Biochemist: What surface does the binder cover? The target is an RNA polymerase sigma subunit from Gammaproteobacteria, possibly just one domain: MKIEQVEVLVLAAQEGKRDALELLYRHFFTPMKRYALIRVHQTTTAEDLVQNVWLKVGRRLQFMQDVRVFRSWLYKALRWEIIDWARQQRNANFEELNESSLFTEDLRPEVLDVAPLLAGLKPNEREVIELFYLSELSVNETALVLSIAPGTVKSRLHSAREELRHRYLNEGDKP

The starting nanobody, numbered sequentially rather than by an antibody scheme, is: EVQLVESGGGLVQAGGSLRLSCVASGIDISDMAMAWYRQPPGNERDWVATIYKDILLYADSVKGRFTVSRDNAKNTLYLQMNSLEPEDTATYYCWDDDLFIWGQGTLVTVSS

Here is the predicted structure of the unmutated complex.
Amino acid sequence: MKIEQVEVLVLAAQEGKRDALELLYRHFFTPMKRYALIRVHQTTTAEDLVQNVWLKVGRRLQFMQDVRVFRSWLYKALRWEIIDWARQQRNANFEELNESSLFTEDLRPEVLDVAPLLAGLKPNEREVIELFYLSELSVNETALVLSIAPGTVKSRLHSAREELRHRYLNEGDKP
Amino acid sequence: EVQLVESGGGLVQAGGSLRLSCVASGIDISDMAMAWYRQPPGNERDWVATIYKDILLYADSVKGRFTVSRDNAKNTLYLQMNSLEPEDTATYYCWDDDLFIWGQGTLVTVSS
Repeated sequence: MKIEQVEVLVLAAQEGKRDALELLYRHFFTPMKRYALIRVHQTTTAEDLVQNVWLKVGRRLQFMQDVRVFRSWLYKALRWEIIDWARQQRNANFEELNESSLFTEDLRPEVLDVAPLLAGLKPNEREVIELFYLSELSVNETALVLSIAPGTVKSRLHSAREELRHRYLNEGDKP
Repeated sequence: EVQLVESGGGLVQAGGSLRLSCVASGIDISDMAMAWYRQPPGNERDWVATIYKDILLYADSVKGRFTVSRDNAKNTLYLQMNSLEPEDTATYYCWDDDLFIWGQGTLVTVSS
């Protein structure tokens, strides 16, 4: 689904067209679940968090002034659901909440086909790769989700690409 | 119509304190993630602090000096800034992280 198609569907959903909202949900469910699963490590939990985001979409979409930020808005909302879930886990386990560790934990192989490739990246580089390549967000959209400057997204993408290239070439040299 | 209006900025000596306010209208912000950003002269906007429920997050540059809080009865977000440094000079913006809405900004100037 192209970005222009997303924007048209968001406008239609703001007008109350239920089929537009359902198409958006079906398109984004799998990549959002993948993003959540990396961090919560349980399929049912990841699905519940994504569902919670879409309940918020139903209540808040009419307040969105710029439909071009819809994808960033989805992933930002999902990050807050994950943070809230982690807060509940911390209270149950007497652990301190740390946003950095939530979004910087080691990748689990069953979550991503590319999990071994990403495991060697610095935590802040990994999250940029996940949003930009796996969730297909733009630099500006990724910057909004992560609350960082677009230039920082670009530099982290550059560093991540160089690390992946170096790691892939070294591993590929073995017979 | 949803609006965020900041106030409380001004000129202050290094080592001083200011409290910024952000009053929201048109929406109840009590369940929303709310944040402060700042834009130093000639630079990009930088994240400063976020409040969501009982979760408080701070940029490393302001930890221990700044405190974010809210008063839900007044639908108002606060930033208490202590031990101000000239590097804290910026326009400070309120941001609703659930609606992606900016306030208009309030200027803080910290003189040496």

Structural biologist: A mostly helical face, where the target's Phe63, Trp73 and Trp80 lie among charged residues such as Arg60, Lys76, Asp84 and Arg87. Every structure and binding effect here is computed from a prediction of the interface, not measured.

Biochemist: The first trial changes Asp54 to Ser in the binder's CDR2, where the aspartate forms a salt bridge with target Arg87. Should it go into affinity maturation?

Structural biologist: Yes, it is predicted to boost binding and becomes the current lead. Serine hydrogen-bonds to Arg87, so a neutral partner apparently suffices. Binder Leu99 also gains contact with target Trp73, though the cause of the improvement is unclear.

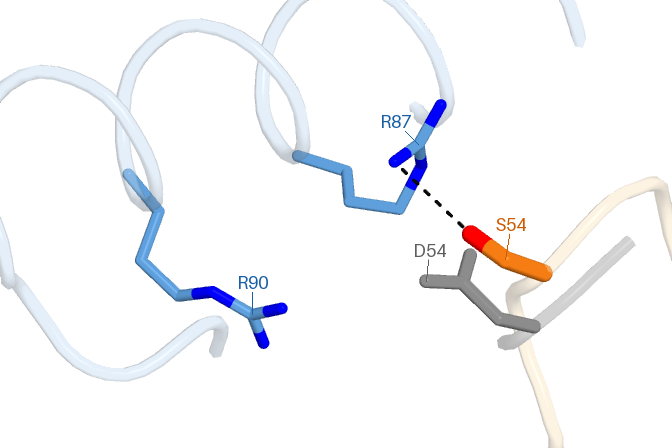
Asp54 to Ser near target Arg87 and Arg90, with the old side chain gray, the new one orange and target residues blue. In every panel, a dashed line is a polar contact in that particular model; only those that persist from model to model count as bonds in the text.

Biochemist: Ala33 in CDR1 rests on target Trp80, and Leu99 in CDR3 on target Arg60 and Trp73. With Ala33 to Gly and Leu99 to Ala, do we lose affinity?

Structural biologist: Yes, predicted affinity falls. Gly33 only grazes Trp80, and Ala99 makes no lasting contact. Both remove nonpolar surface, so either could be responsible.

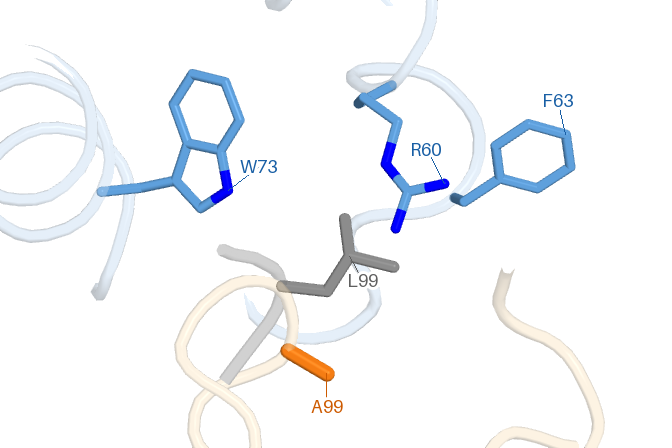
Leu99 to Ala, with target Arg60, Phe63 and Trp73.

Biochemist: Asp31 in CDR1 forms salt bridges with target Arg59 and Arg60. Should we expect Asp31 to Ile to improve the binder?

Structural biologist: No, expect a decline. Isoleucine merely brushes Arg60, and these arginines probably prefer a carboxylate to a hydrocarbon.

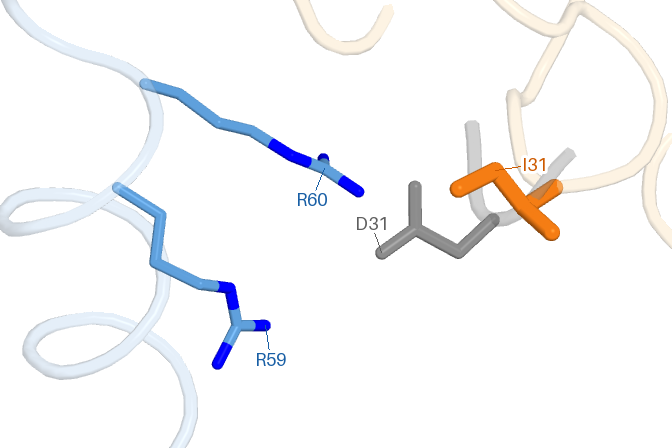
Asp31 to Ile, with target Arg59 and Arg60.

Biochemist: Next come Gly26 to Asn and Tyr52 to Glu. The CDR1 glycine skims target Phe63; the CDR2 tyrosine hydrogen-bonds to target Lys56 and Glu81 and lies against Trp80 and Asp84. Should this variant bind worse than the current lead?

Structural biologist: Yes, far worse in the prediction. Asn26 has no stable partner. Glu52 still meets Trp80 but loses the hydrogen bonds and sits near Asp84, suggesting repulsion, although neither substitution is isolated.

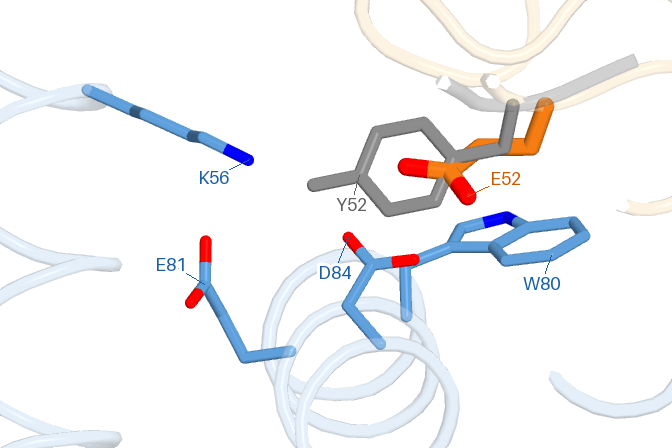
Tyr52 to Glu, with target Lys56, Trp80, Glu81 and Asp84.

Biochemist: Evaluate Met32 to Phe with Asp98 to Glu. The CDR1 methionine touches target Arg60; the CDR3 aspartate pairs with that arginine and makes a backbone hydrogen bond with target Trp73.

Structural biologist: Predicted affinity increases, making this the current lead. Phe32 spreads across Lys56, Arg59 and Arg60, while the longer Glu98 bridges to Lys56 and contacts Ala77 and Trp80. Binder Asp96 picks up Arg60. Aromatic rings sit well against long basic side chains, but either substitution could supply the gain.

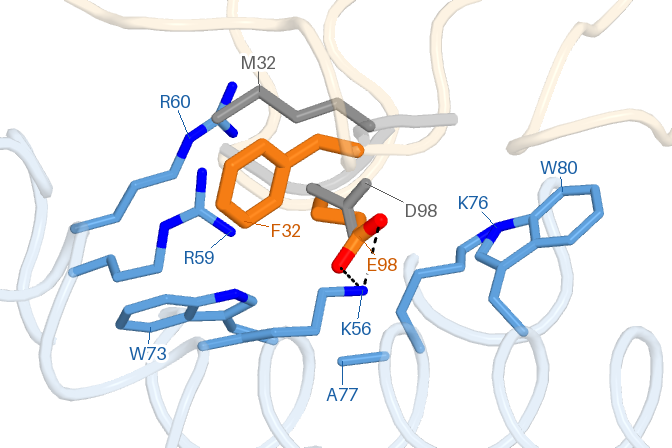
Met32 to Phe and Asp98 to Glu, with target Lys56, Arg59, Arg60, Trp73, Lys76, Ala77 and Trp80.

Biochemist: In CDR2, Ile55 contacts target Ile83, Asp84 and Arg87, and Leu57 contacts Trp80. Do Ile55 to Val and Leu57 to Glu belong in affinity maturation?

Structural biologist: They are optional; predicted binding is about the same, so the current lead stays. Both new residues keep those partners, which suggests some tolerance here.

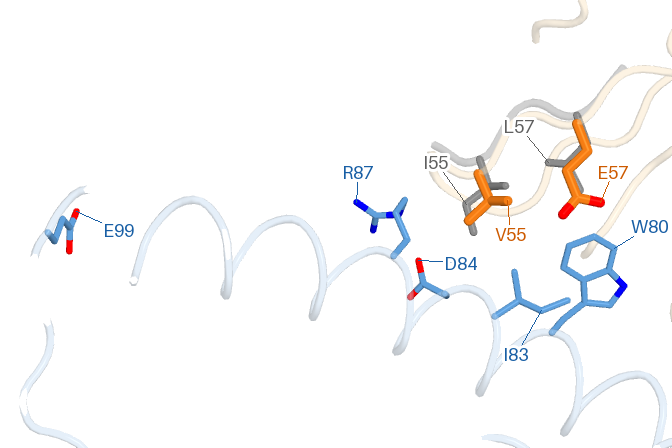
Ile55 to Val and Leu57 to Glu, with target Trp80, Ile83, Asp84, Arg87 and Glu99.

Biochemist: Asp97 in CDR3 has a salt bridge to target Lys76 and a hydrogen bond to Trp80, while Gly26 skims Phe63. Do Asp97 to Pro and Gly26 to Asn cost affinity?

Structural biologist: Yes, predicted affinity falls sharply. Proline can make neither polar interaction, and binder Phe100 also loses Lys76. That seems the likelier cause, but Asn26, still just skimming Phe63, may contribute.

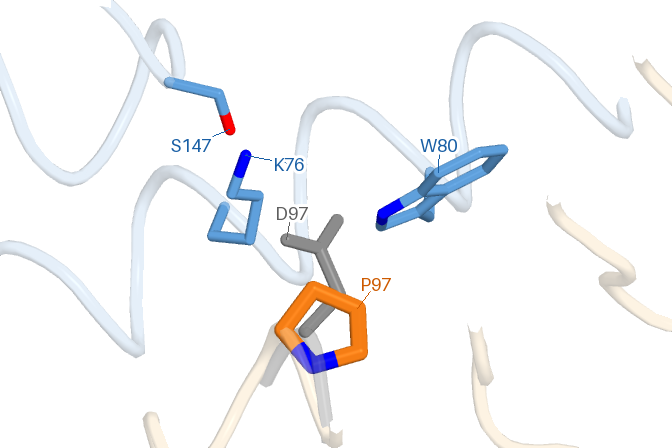
Asp97 to Pro, with target Lys76, Trp80 and Ser147.

Biochemist: Lys53 in CDR2 pairs with target Asp84, and Ile55 lies against Ile83, Asp84 and Arg87. Would Lys53 to Arg with Ile55 to Val improve things?

Structural biologist: No, expect no meaningful change. Arg53 bridges to both Glu81 and Asp84 but approaches the positive Lys56, perhaps cancelling the benefit. Val55 retains Ile83 and Arg87.

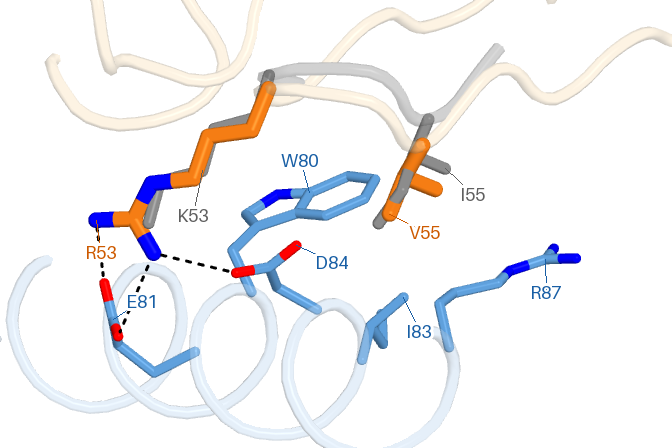
Lys53 to Arg and Ile55 to Val, with target Trp80, Glu81, Ile83, Asp84 and Arg87.

Biochemist: Take Tyr52 to Lys and Leu99 to Glu. The tyrosine engages target Lys56, Trp80, Glu81 and Asp84; the leucine now touches Arg60, Met64 and Trp73. Should this bind worse?

Structural biologist: Yes, much worse as modelled, and the binder shifts position. Lys52 keeps only Trp80, and Glu99 trades its nonpolar contacts for a salt bridge with Arg60. That charge pair apparently cannot offset the combined losses.

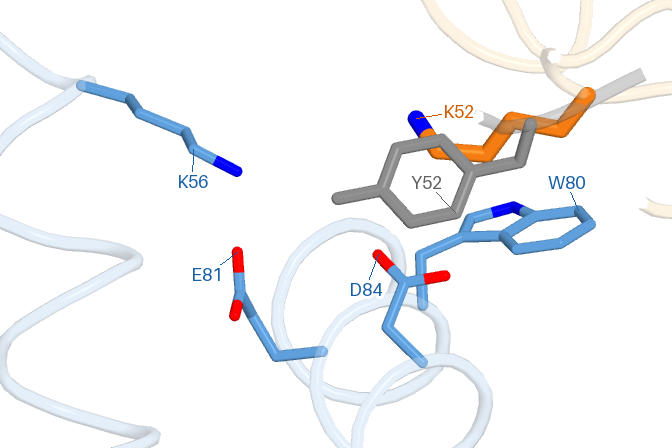
Tyr52 to Lys, with target Lys56, Trp80, Glu81 and Asp84.

Biochemist: Assess Leu57 to Glu with Leu99 to Asn. The first leucine touches target Trp80, the second Arg60, Met64 and Trp73.

Structural biologist: Computed affinity drops steeply. Glu57 loses steady contact, and Asn99 hardly reaches Arg60 and Trp73. Since Glu57 is tolerated alongside Val55, I suspect the polar asparagine in a largely hydrophobic spot.

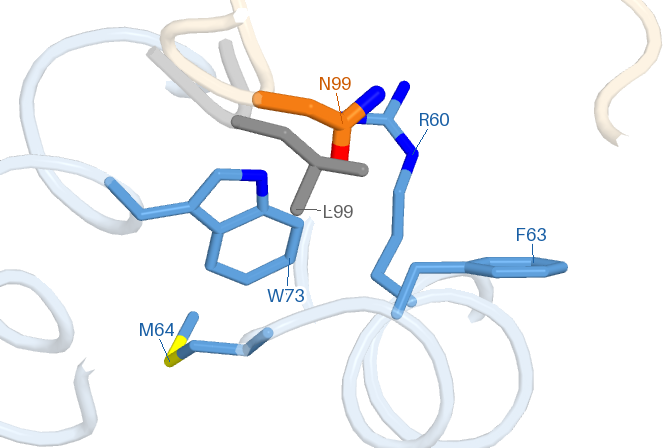
Leu99 to Asn, with target Arg60, Phe63, Met64 and Trp73.

Biochemist: In CDR1, Asp28 and Asp31 both pair with target Arg59, and Asp28 has a backbone hydrogen bond with Arg60. Should Asp28 to Glu and Asp31 to Arg go forward?

Structural biologist: No, they are predicted to undermine binding severely. Glu28 disengages despite keeping its charge, and Arg31 puts positive charge beside Arg59. Both reach and repulsion may matter.

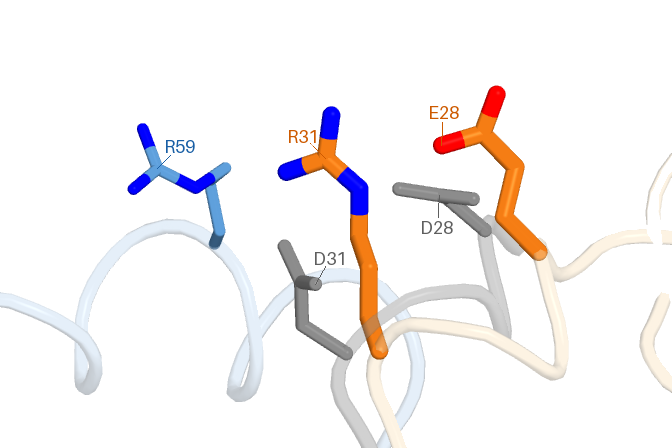
Asp28 to Glu and Asp31 to Arg, with target Arg59.

Biochemist: In CDR3, Glu98 engages target Lys56, Ala77 and Trp80, and Phe100 nestles among Val69, Ser72, Trp73, Lys76 and Leu144. Do we lose affinity with Glu98 to Val and Phe100 to Val?

Structural biologist: Yes, predicted affinity falls a long way. The binder has no reliable placement, so new contacts cannot be described. Losing a salt bridge and a well-surrounded ring together plausibly removes its anchorage.

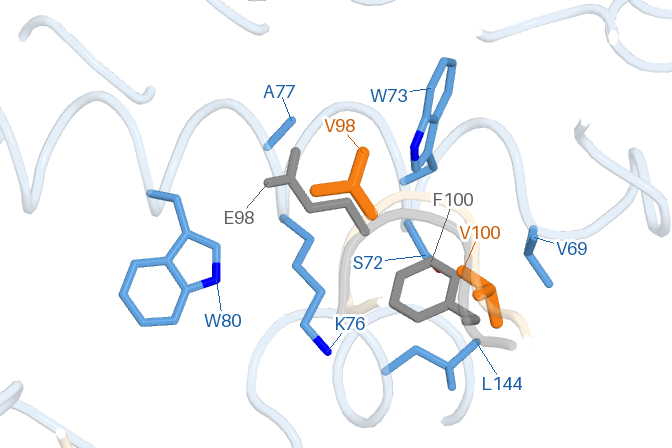
Glu98 to Val and Phe100 to Val, with target Val69, Ser72, Trp73, Lys76, Ala77, Trp80 and Leu144.

Biochemist: Should Ile55 to Val alone help, given isoleucine's contacts with target Ile83, Asp84 and Arg87?

Structural biologist: No, expect essentially the same binding. Valine keeps Ile83 and Arg87, so the extra carbon seems dispensable. So does binder Ser54's hydrogen bond to Arg87, which disappears.

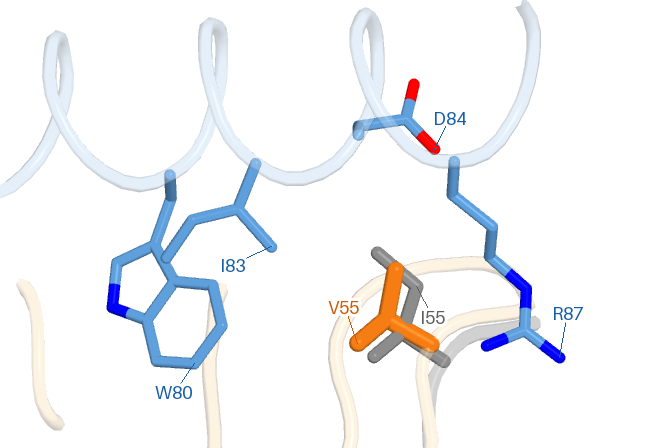
Ile55 to Val, with target Trp80, Ile83, Asp84 and Arg87.

Biochemist: Consider Asp97 to Thr and Leu99 to Met. The aspartate holds target Lys76 and Trp80; the leucine touches Arg60, Met64 and Trp73. Is this weaker than the current lead?

Structural biologist: Yes, it is predicted to be far weaker. Thr97 keeps the Trp80 hydrogen bond but loses Lys76, while Met99 contacts Phe63, Met64 and Trp73. With methionine still engaged, the missing salt bridge is my main, unproven suspect.

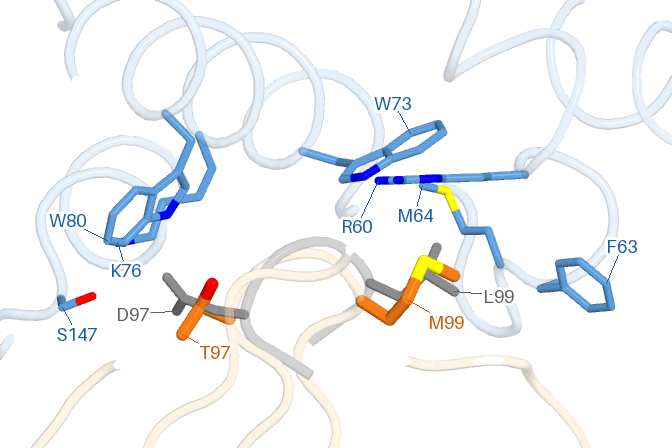
Asp97 to Thr and Leu99 to Met, with target Arg60, Phe63, Met64, Trp73, Lys76, Trp80 and Ser147.

Biochemist: Evaluate Asp96 to Thr, at a CDR3 position that forms a salt bridge with target Arg60.

Structural biologist: Predicted affinity decreases greatly. Threonine has no lasting contact, and although binder Glu98 takes up Arg60, binder Phe32 loses Lys56 and Arg59. Asp96 may hold the arginine where CDR1 fits around it.

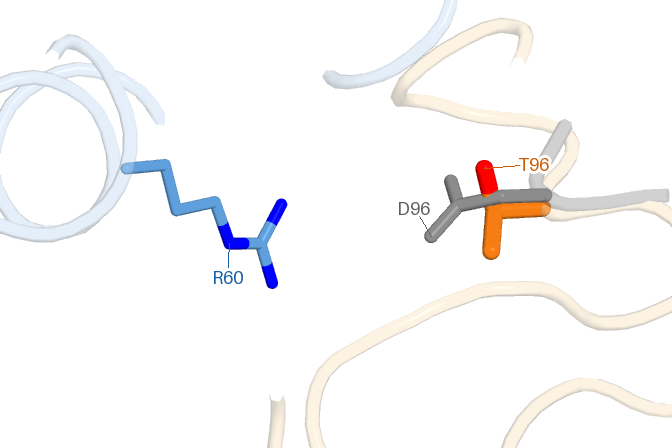
Asp96 to Thr, with target Arg60.

Biochemist: Gly26 skims target Phe63, and Ala33 rests on Trp80. Should Gly26 to Asp and Ala33 to Pro enter affinity maturation?

Structural biologist: Yes, they are predicted to strengthen binding, and this becomes the current lead. Both keep the same partners, and binder Asp31 even loses its Arg59 bridge, so contacts don't explain the gain. Proline might stiffen CDR1, or aspartate might suit the basic surface.

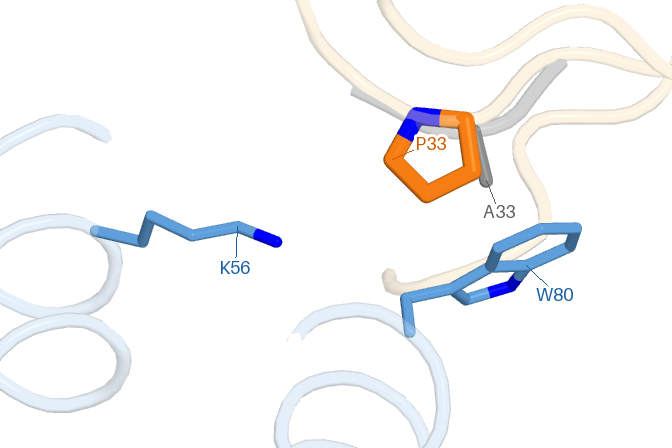
Ala33 to Pro, with target Lys56 and Trp80.

Biochemist: In CDR1, Asp28 engages target Arg59 and Arg60, while Ile29 grazes Arg60. With Asp28 to Gln and Ile29 to Glu, does affinity suffer?

Structural biologist: Yes, heavily in the prediction. Gln28 gives up the salt bridge for contact with Phe63, which binder Val2 and Ile27 both lose. Glu29 makes a backbone hydrogen bond with Arg60, but the loop apparently fits less well.

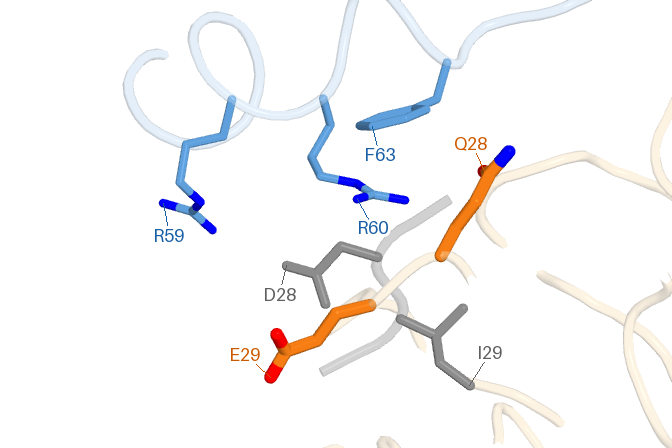
Asp28 to Gln and Ile29 to Glu, with target Arg59, Arg60 and Phe63.

Biochemist: Pro33 sits against target Trp80, and Ile55 against Ile83, Asp84 and Arg87. Should Pro33 to Gly with Ile55 to Val improve the binder?

Structural biologist: No, expect weaker binding. Val55 keeps its partners, whereas Gly33 scarcely reaches Trp80. Valine alone is neutral in the previous lead, so glycine's missing side chain or flexibility is probably responsible.

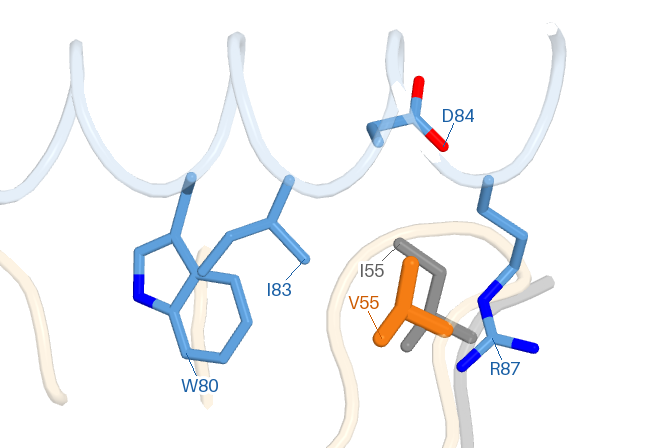
Ile55 to Val, with target Trp80, Ile83, Asp84 and Arg87.

Biochemist: Which design is best overall?

Structural biologist: The one carrying Gly26 to Asp, Met32 to Phe, Ala33 to Pro, Asp54 to Ser and Asp98 to Glu. It has a confidently modelled interface and is predicted to bind far better than the start. Its sequence is: EVQLVESGGGLVQAGGSLRLSCVASDIDISDFPMAWYRQPPGNERDWVATIYKSILLYADSVKGRFTVSRDNAKNTLYLQMNSLEPEDTATYYCWDDELFIWGQGTLVTVSS

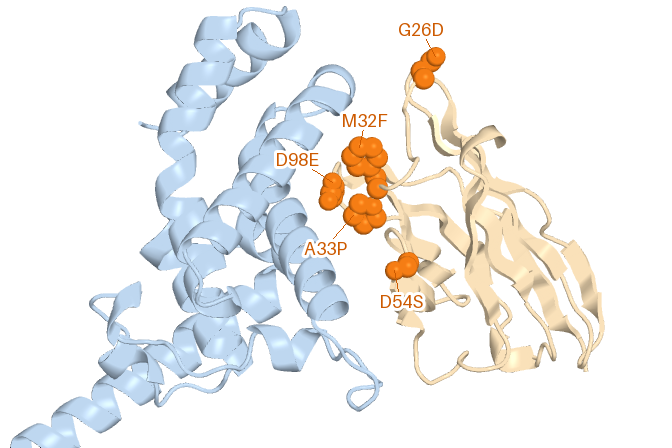
The final complex, with the target pale blue, the binder pale orange and side chains that differ from the start as orange spheres.

Biochemist: What does this target want from a binder?

Structural biologist: The predictions favor acidic residues facing its basic patch: binder Asp28 at Arg59, Asp96 at Arg60, Asp97 at Lys76, and Glu98 at Lys56 and Arg60. They also favor nonpolar contact, with binder Phe32 across the basic side chains, Leu99 and Phe100 against Trp73, and Pro33 and Tyr52 against Trp80. Near target Asp84 and Arg87 there is more latitude: binder position 53 accepts lysine or arginine, and 55 isoleucine or valine.

Most losses come from paired substitutions, so individual blame is tentative. Still, the predictions argue against removing the charge at binder positions 96 or 97, replacing Asp28, or putting isoleucine or arginine at 31. They also disfavor glycine at 33, a charge at 52, and small or polar side chains at 99.